# A nanobody against aspartate 1-decarboxylase

Aspartate 1-decarboxylase is the enzyme that converts aspartate to β-alanine. The site modelled here was a patch of strands and loops carrying both aromatic and charged side chains.

Target sequence: MLMNMLRSLLKSKIHRATVTGGDVNYIGSITIDKKLMDLVDLWSGEEVLVVDNTNGERLVTYAIEGEENSGVIFMNGAAAHKIKKGDSITIIAFAQSETRIKSKVILVGKDNKFVNFLGE

Starting nanobody: QVQLVESGGGLVQPGGSLRLSCVASGFTSKQYRMNWFRQAPGKEREFVAGVIGTGGTTYYADSVKGRFTVSRDDAKNTVYLQMNSLKPEDTGVYYCKRTDMPSLDYLWGQGTQVTVSS

Backbone model:
Amino acid sequence: MLMNMLRSLLKSKIHRATVTGGDVNYIGSITIDKKLMDLVDLWSGEEVLVVDNTNGERLVTYAIEGEENSGVIFMNGAAAHKIKKGDSITIIAFAQSETRIKSKVILVGKDNKFVNFLGE
Amino acid sequence: QVQLVESGGGLVQPGGSLRLSCVASGFTSKQYRMNWFRQAPGKEREFVAGVIGTGGTTYYADSVKGRFTVSRDDAKNTVYLQMNSLKPEDTGVYYCKRTDMPSLDYLWGQGTQVTVSS
Repeated sequence: MLMNMLRSLLKSKIHRATVTGGDVNYIGSITIDKKLMDLVDLWSGEEVLVVDNTNGERLVTYAIEGEENSGVIFMNGAAAHKIKKGDSITIIAFAQSETRIKSKVILVGKDNKFVNFLGE
Repeated sequence: QVQLVESGGGLVQPGGSLRLSCVASGFTSKQYRMNWFRQAPGKEREFVAGVIGTGGTTYYADSVKGRFTVSRDDAKNTVYLQMNSLKPEDTGVYYCKRTDMPSLDYLWGQGTQVTVSS
């Protein structure tokens, strides 16, 4: 029995969002519509892995809330070199836990609007 | 002094158009996330439209998509909201908001009234 093992477990996932733009001149982060962040229990400042489904790139950055219900997914700073407007991405956050946690995973659709929760 | 000043509101009939202006002073608007919000009586302020990045990426609330256009004139340090096909539910006070990234510190303008009525 492993009583004190910390595991890095899936906590939050936003699946197949569309990048709405980017600017290499902004301070590094990813701006995400706050509605989507709330749905998956993701906070501003939280570390995220971003996987680009379109080009296969992946990178680590942190999330910053964008305007609620705006559909914004905006790449700030160096990430904008690799992940471009129009790309399909998946945004993933992990938590360290000694016990199992229930992840929150959503699928987004047109204009980055919530479609439904996914089981993962 | 850092401020945002909205203008261009007024009374208009349903189906009409208005253009709002938000003049920025004391900072360069293209360096910030610039948004329009509106507030109907008895309701919370709600997002309408915004522009972000030096390349001017725009985004819109569902309720205004296709009818409203946000734009930015860097030479005049001014953000515009072109409102077409206005409906009574568009009635409210329209505010310009500046948001600093990544700190998310913000600044509101004083607002301009838009009334859509027969």

Numbering is sequential along each chain and follows no antibody scheme. Every structure, gain, loss and tie described here was computed, not measured. Each candidate carried one swap in the binder and was compared with the parent, the best design up to that point.

## The loops around target E67, Y26 and D23

The first candidate was T99N, in CDR3, where the threonine only grazed target E67. The result was a large predicted loss. No reliable pose emerged, and so slight a contact did not explain why.

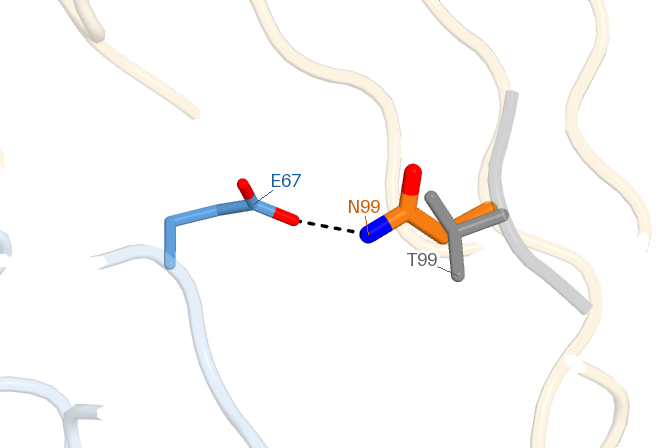
T99N beside target E67, with the old side chain in gray, the new one in orange and the target in blue. Throughout, dashed lines are the polar contacts of just the one model drawn; the text counts only contacts that most of the models share.

K30I replaced a CDR1 lysine whose backbone hydrogen-bonded to target Y26. It badly underperformed the parent in silico and could not be placed with confidence. A β-branched side chain may have disturbed the loop shape behind that bond.

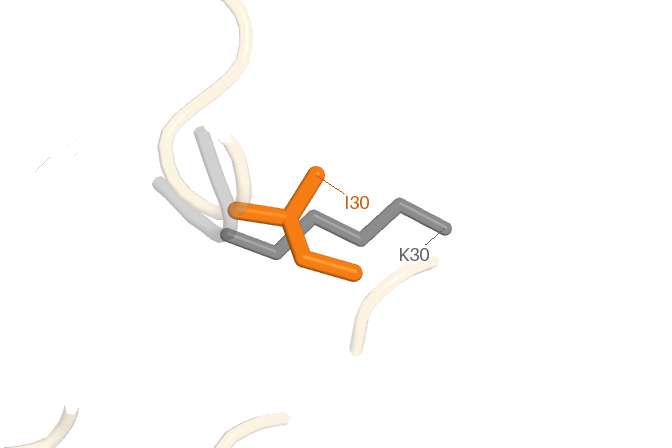
K30I, with no target residue close enough to draw.

T99A returned to the threonine at the fringe of target E67. It brought a large predicted loss and an uncertain pose. Since both a larger and a smaller residue fared poorly, threonine's particular shape may have supported CDR3.

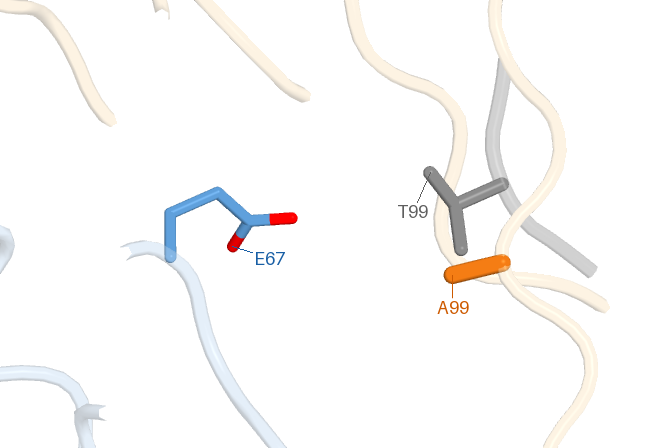
T99A beside target E67.

In CDR2, G53D changed a glycine that hydrogen-bonded through its backbone to target Y26. The predicted loss was large, with no dependable complex. There was probably little room for a side chain here.

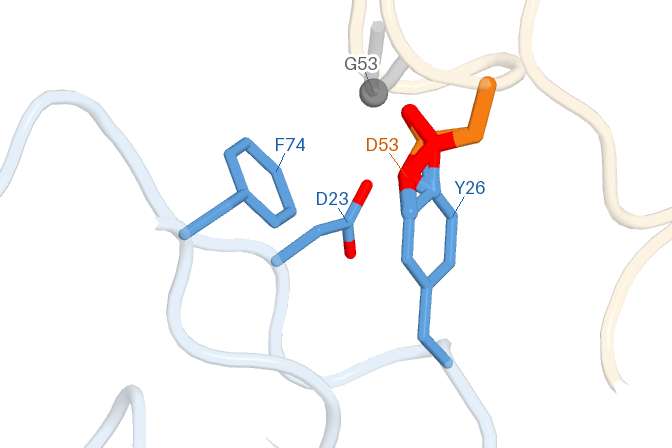
G53D with target D23, Y26 and F74.

D105A removed a CDR3 carboxylate that had no steady partner on the target. This candidate underperformed in silico. Alanine had no partner either, so the contacts offered no explanation.

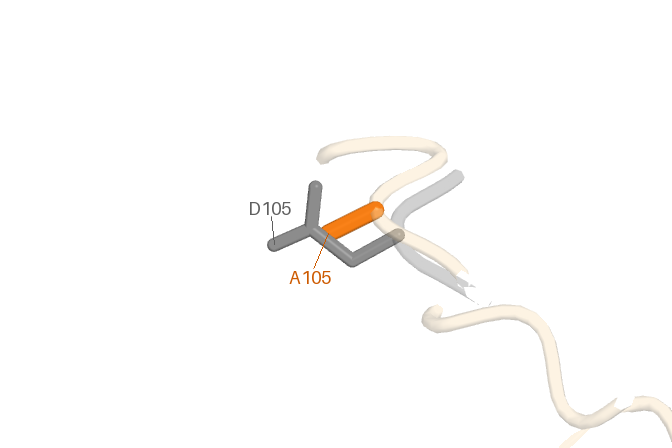
D105A, with no target residue within drawing range.

T54V altered a CDR2 threonine that hydrogen-bonded to target D23 through both backbone and side chain. A large predicted loss followed, and the pose became uncertain. Valine has nearly threonine's shape but no hydroxyl, which suggested that D23 needed a polar partner.

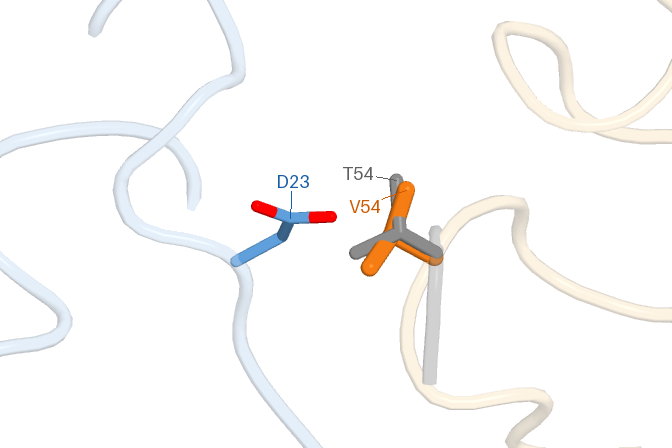
T54V laid onto the parent's pose, beside target D23.

K97N exchanged the CDR3 lysine that formed a salt bridge with target E67. It underperformed by a wide margin in silico, leaving no trustworthy pose. Short, neutral asparagine presumably could neither reach the carboxylate nor balance its charge. The starting design remained the parent.

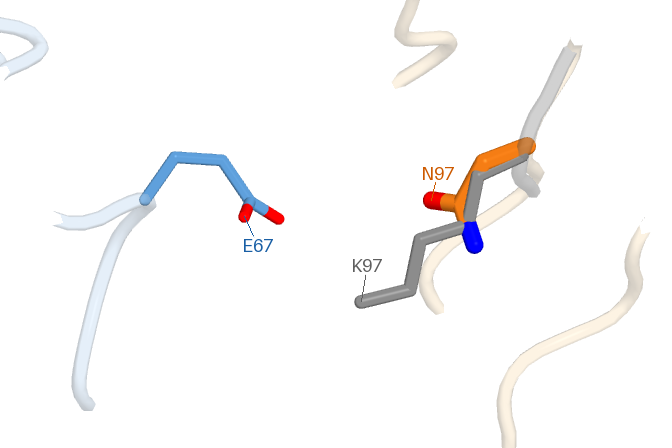
K97N laid onto the parent's pose, beside target E67.

T54R replaced the threonine that made two hydrogen bonds to target D23. It gave a predicted gain and became the parent. Arginine kept the backbone bond, formed a salt bridge with D23 and lay against target D23 and N25. Unlike valine, both threonine and arginine can donate a side-chain hydrogen bond to a carboxylate, and the added charge probably helped.

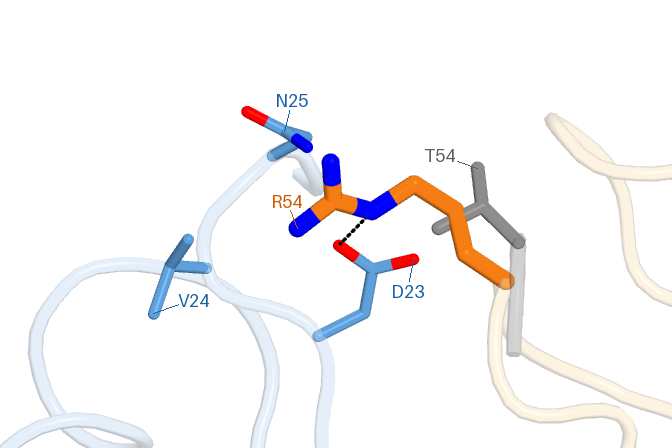
T54R with target D23, V24 and N25.

## The flank of CDR3 and the face of CDR2

D105R reversed the charge of the CDR3 aspartate that made no lasting target contact. The candidate outperformed the parent in silico, and the swap was carried forward.

Arginine made no lasting contact either, but the interface shifted elsewhere. Binder Q31 gained hydrogen bonds to the backbone of target N25 and I27 and settled against Y26. Meanwhile, binder I52 left target Y26, binder R54 stopped packing against target D23, and binder Y59 lost a hydrogen bond to target T20. The benefit was probably indirect. Removing the acid could not alone account for it, because alanine had done that too.

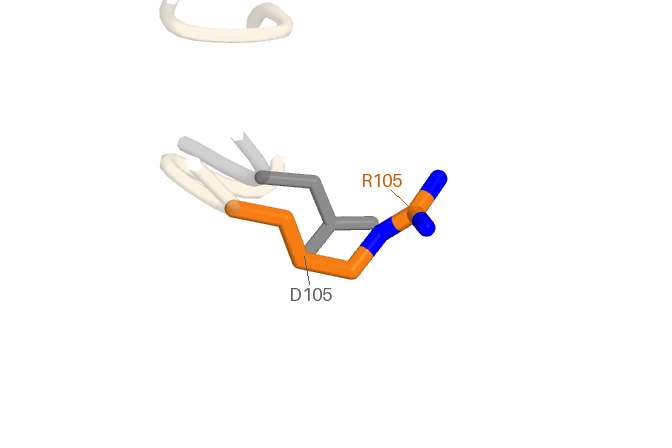
D105R, with no target residue near enough to show.

T57Y enlarged a CDR2 threonine that rested on target F74. This was a predicted gain, and the new parent carried T54R/T57Y/D105R. Tyrosine kept the F74 contact and also reached target G21 and K85, so its broad ring likely covered surface that threonine had left open.

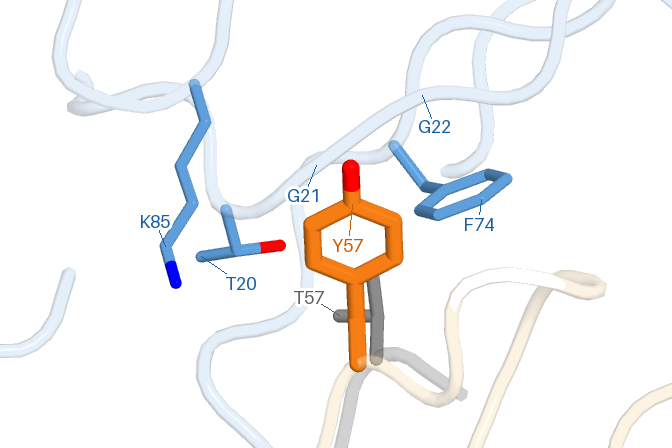
T57Y with target T20, G21, G22, F74 and K85.

L104Q made a polar residue of the CDR3 leucine lying against target I64 and E65. It roughly tied in silico and was not kept. Glutamine retained only I64, and binder F47 slipped off target E67, suggesting some tolerance in this packing.

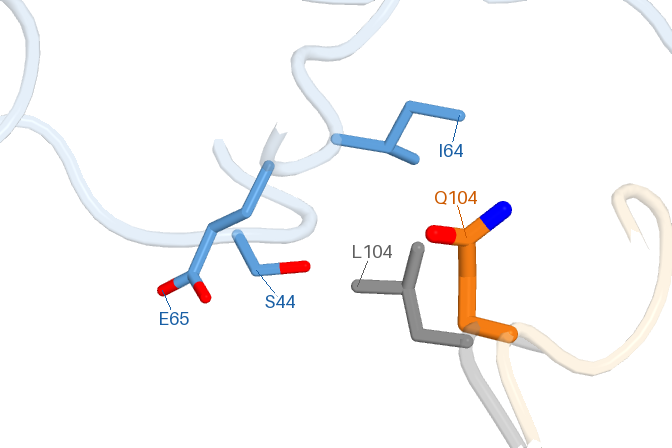
L104Q with target S44, I64 and E65.

G53V revisited the glycine whose backbone bonded to target Y26. The outcome was a large predicted loss. Valine only brushed Y26, binder R54 lost its backbone bond to target D23, and binder Y57 traded target G21 and K85 for T20. New packing of binder I52 and R54 against target Y26 did not compensate. As with aspartate, the side chain seemed to crowd a spot where CDR2 approached the target closely.

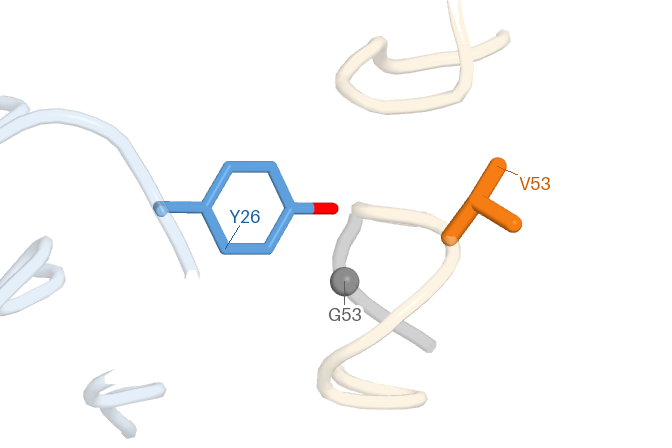
G53V beside target Y26, with the parent laid onto the new pose.

P102D replaced a CDR3 proline that leaned on target I27. The predicted effect was neutral, so proline stayed. Aspartate still touched I27, and binder I52 regained target Y26, while binder Q31 lost its bond to target I27 and binder L104 left target E65. These shifts may have offset one another.

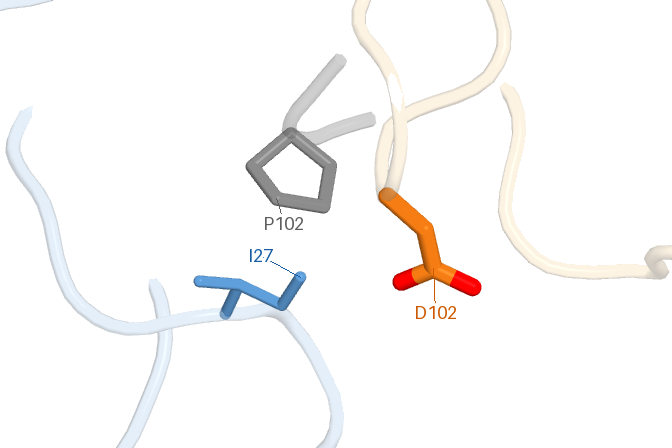
P102D beside target I27, with the parent laid onto the new pose.

## CDR1 between target E67 and the Y26 loop

R33L changed an arginine that lay along target E67, formed a salt bridge with it and hydrogen-bonded to the backbone of target E65. The candidate underperformed heavily in silico and had no convincing pose. The likely reason was that leucine could supply neither the charge nor the hydrogen bond.

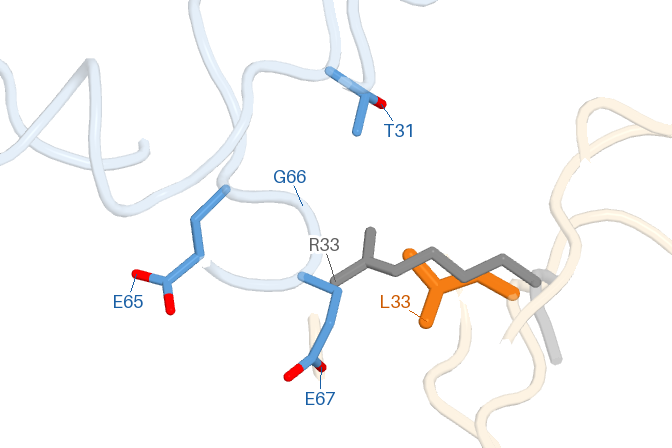
R33L with target T31, E65, G66 and E67.

R33E put an acid in place of the same partner of target E65 and E67. It too gave a large predicted loss, with the pose unresolved. Glutamate probably forfeited the same interactions and added repulsion from E67.

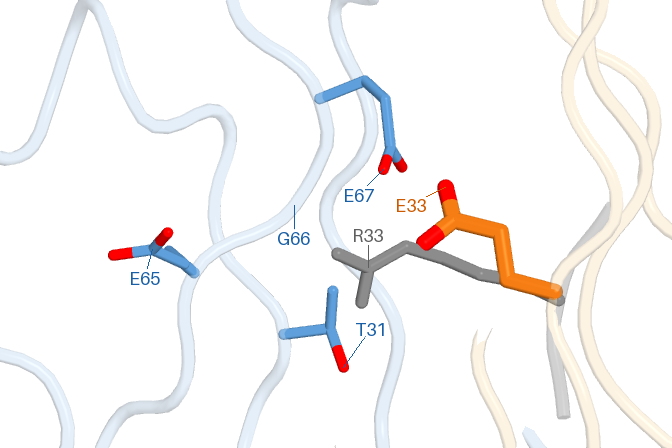
R33E laid onto the parent's pose, with target T31, E65, G66 and E67.

Q31K altered the glutamine that touched target Y26 and bonded to the backbone of N25 and I27. It came out about level in silico and was not adopted. Lysine kept the N25 bond and lay against Y26 and I27, apparently an adequate substitute. Binder K97 also lost its salt bridge to target E67, a hint that this bridge might not fully explain the K97N result.

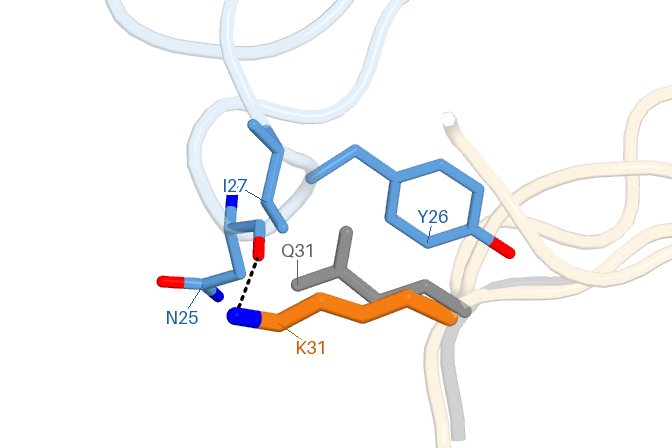
Q31K with target N25, Y26 and I27.

Q31V shortened that glutamine, which spanned target N25 to I27. The swap was a predicted loss. Valine scarcely reached Y26, and the comparison with glutamine and lysine suggested a need for length and a hydrogen-bond donor.

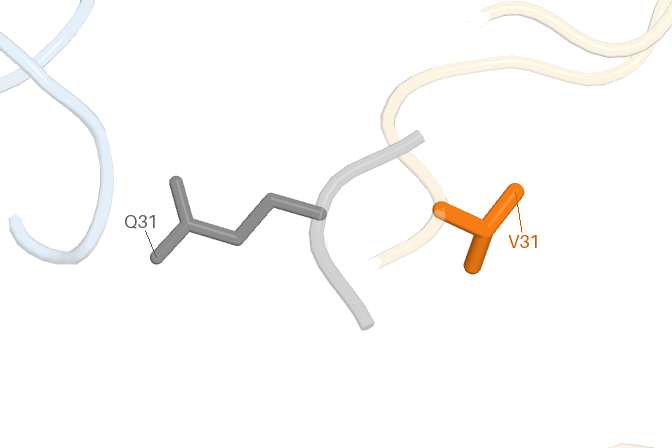
Q31V, with the parent laid onto the new pose and no target residue close enough to draw.

Y32F removed the hydroxyl from a tyrosine whose backbone bonded to target Y26. The prediction was essentially unchanged, and the parent stood. Phenylalanine preserved the backbone bond, so the hydroxyl appeared dispensable.

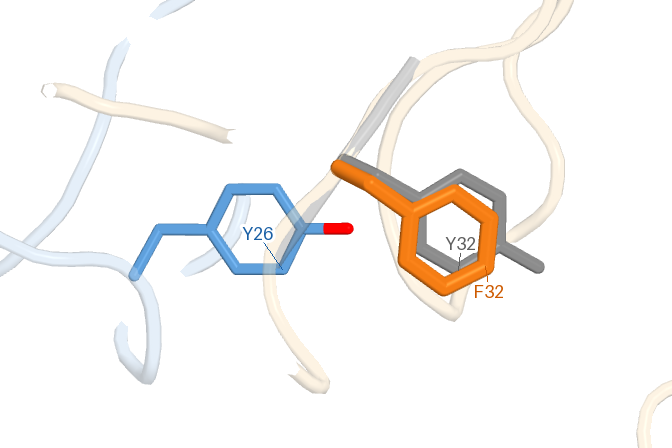
Y32F beside target Y26.

## The whole interface

The best design carried T54R/T57Y/D105R and far outperformed the starting nanobody in silico, with a confidently predicted interface.

Final nanobody: QVQLVESGGGLVQPGGSLRLSCVASGFTSKQYRMNWFRQAPGKEREFVAGVIGRGGYTYYADSVKGRFTVSRDDAKNTVYLQMNSLKPEDTGVYYCKRTDMPSLRYLWGQGTQVTVSS

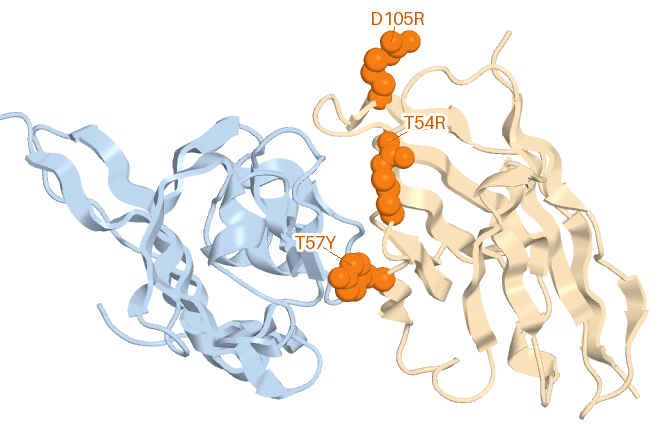
The final complex, with the target in pale blue, the binder in pale orange and the side chains changed by T54R/T57Y/D105R as orange spheres.

The predictions favored a binder that surrounded target E67 with positive charge and hydrogen-bond donors. Binder R33, K97 and N35 supplied these, with F37 and F47 packed alongside. Binder D62 and K65 paired with target K113 and D111, respectively, though no swap tested those framework positions.

Along the target's Y26 loop, the predictions favored a long donor at binder position 31 and backbone bonds from positions 32 and 53, with glycine at 53. Facing target D23, binder position 54 did best as arginine, although only its backbone bond persisted in the final model. Over target F74, a broad aromatic ring was preferred at binder position 57. Arginine was favored at binder position 105 without any steady target contact, while positions 32, 102 and 104 each tolerated the one swap tried.

The changes to avoid in the binder, by these predictions, were removing the positive charge at 33 or 97, adding a side chain at 53, putting a β-branched hydrophobic residue at 30, 31 or 54, replacing T99, and trimming position 105 to alanine.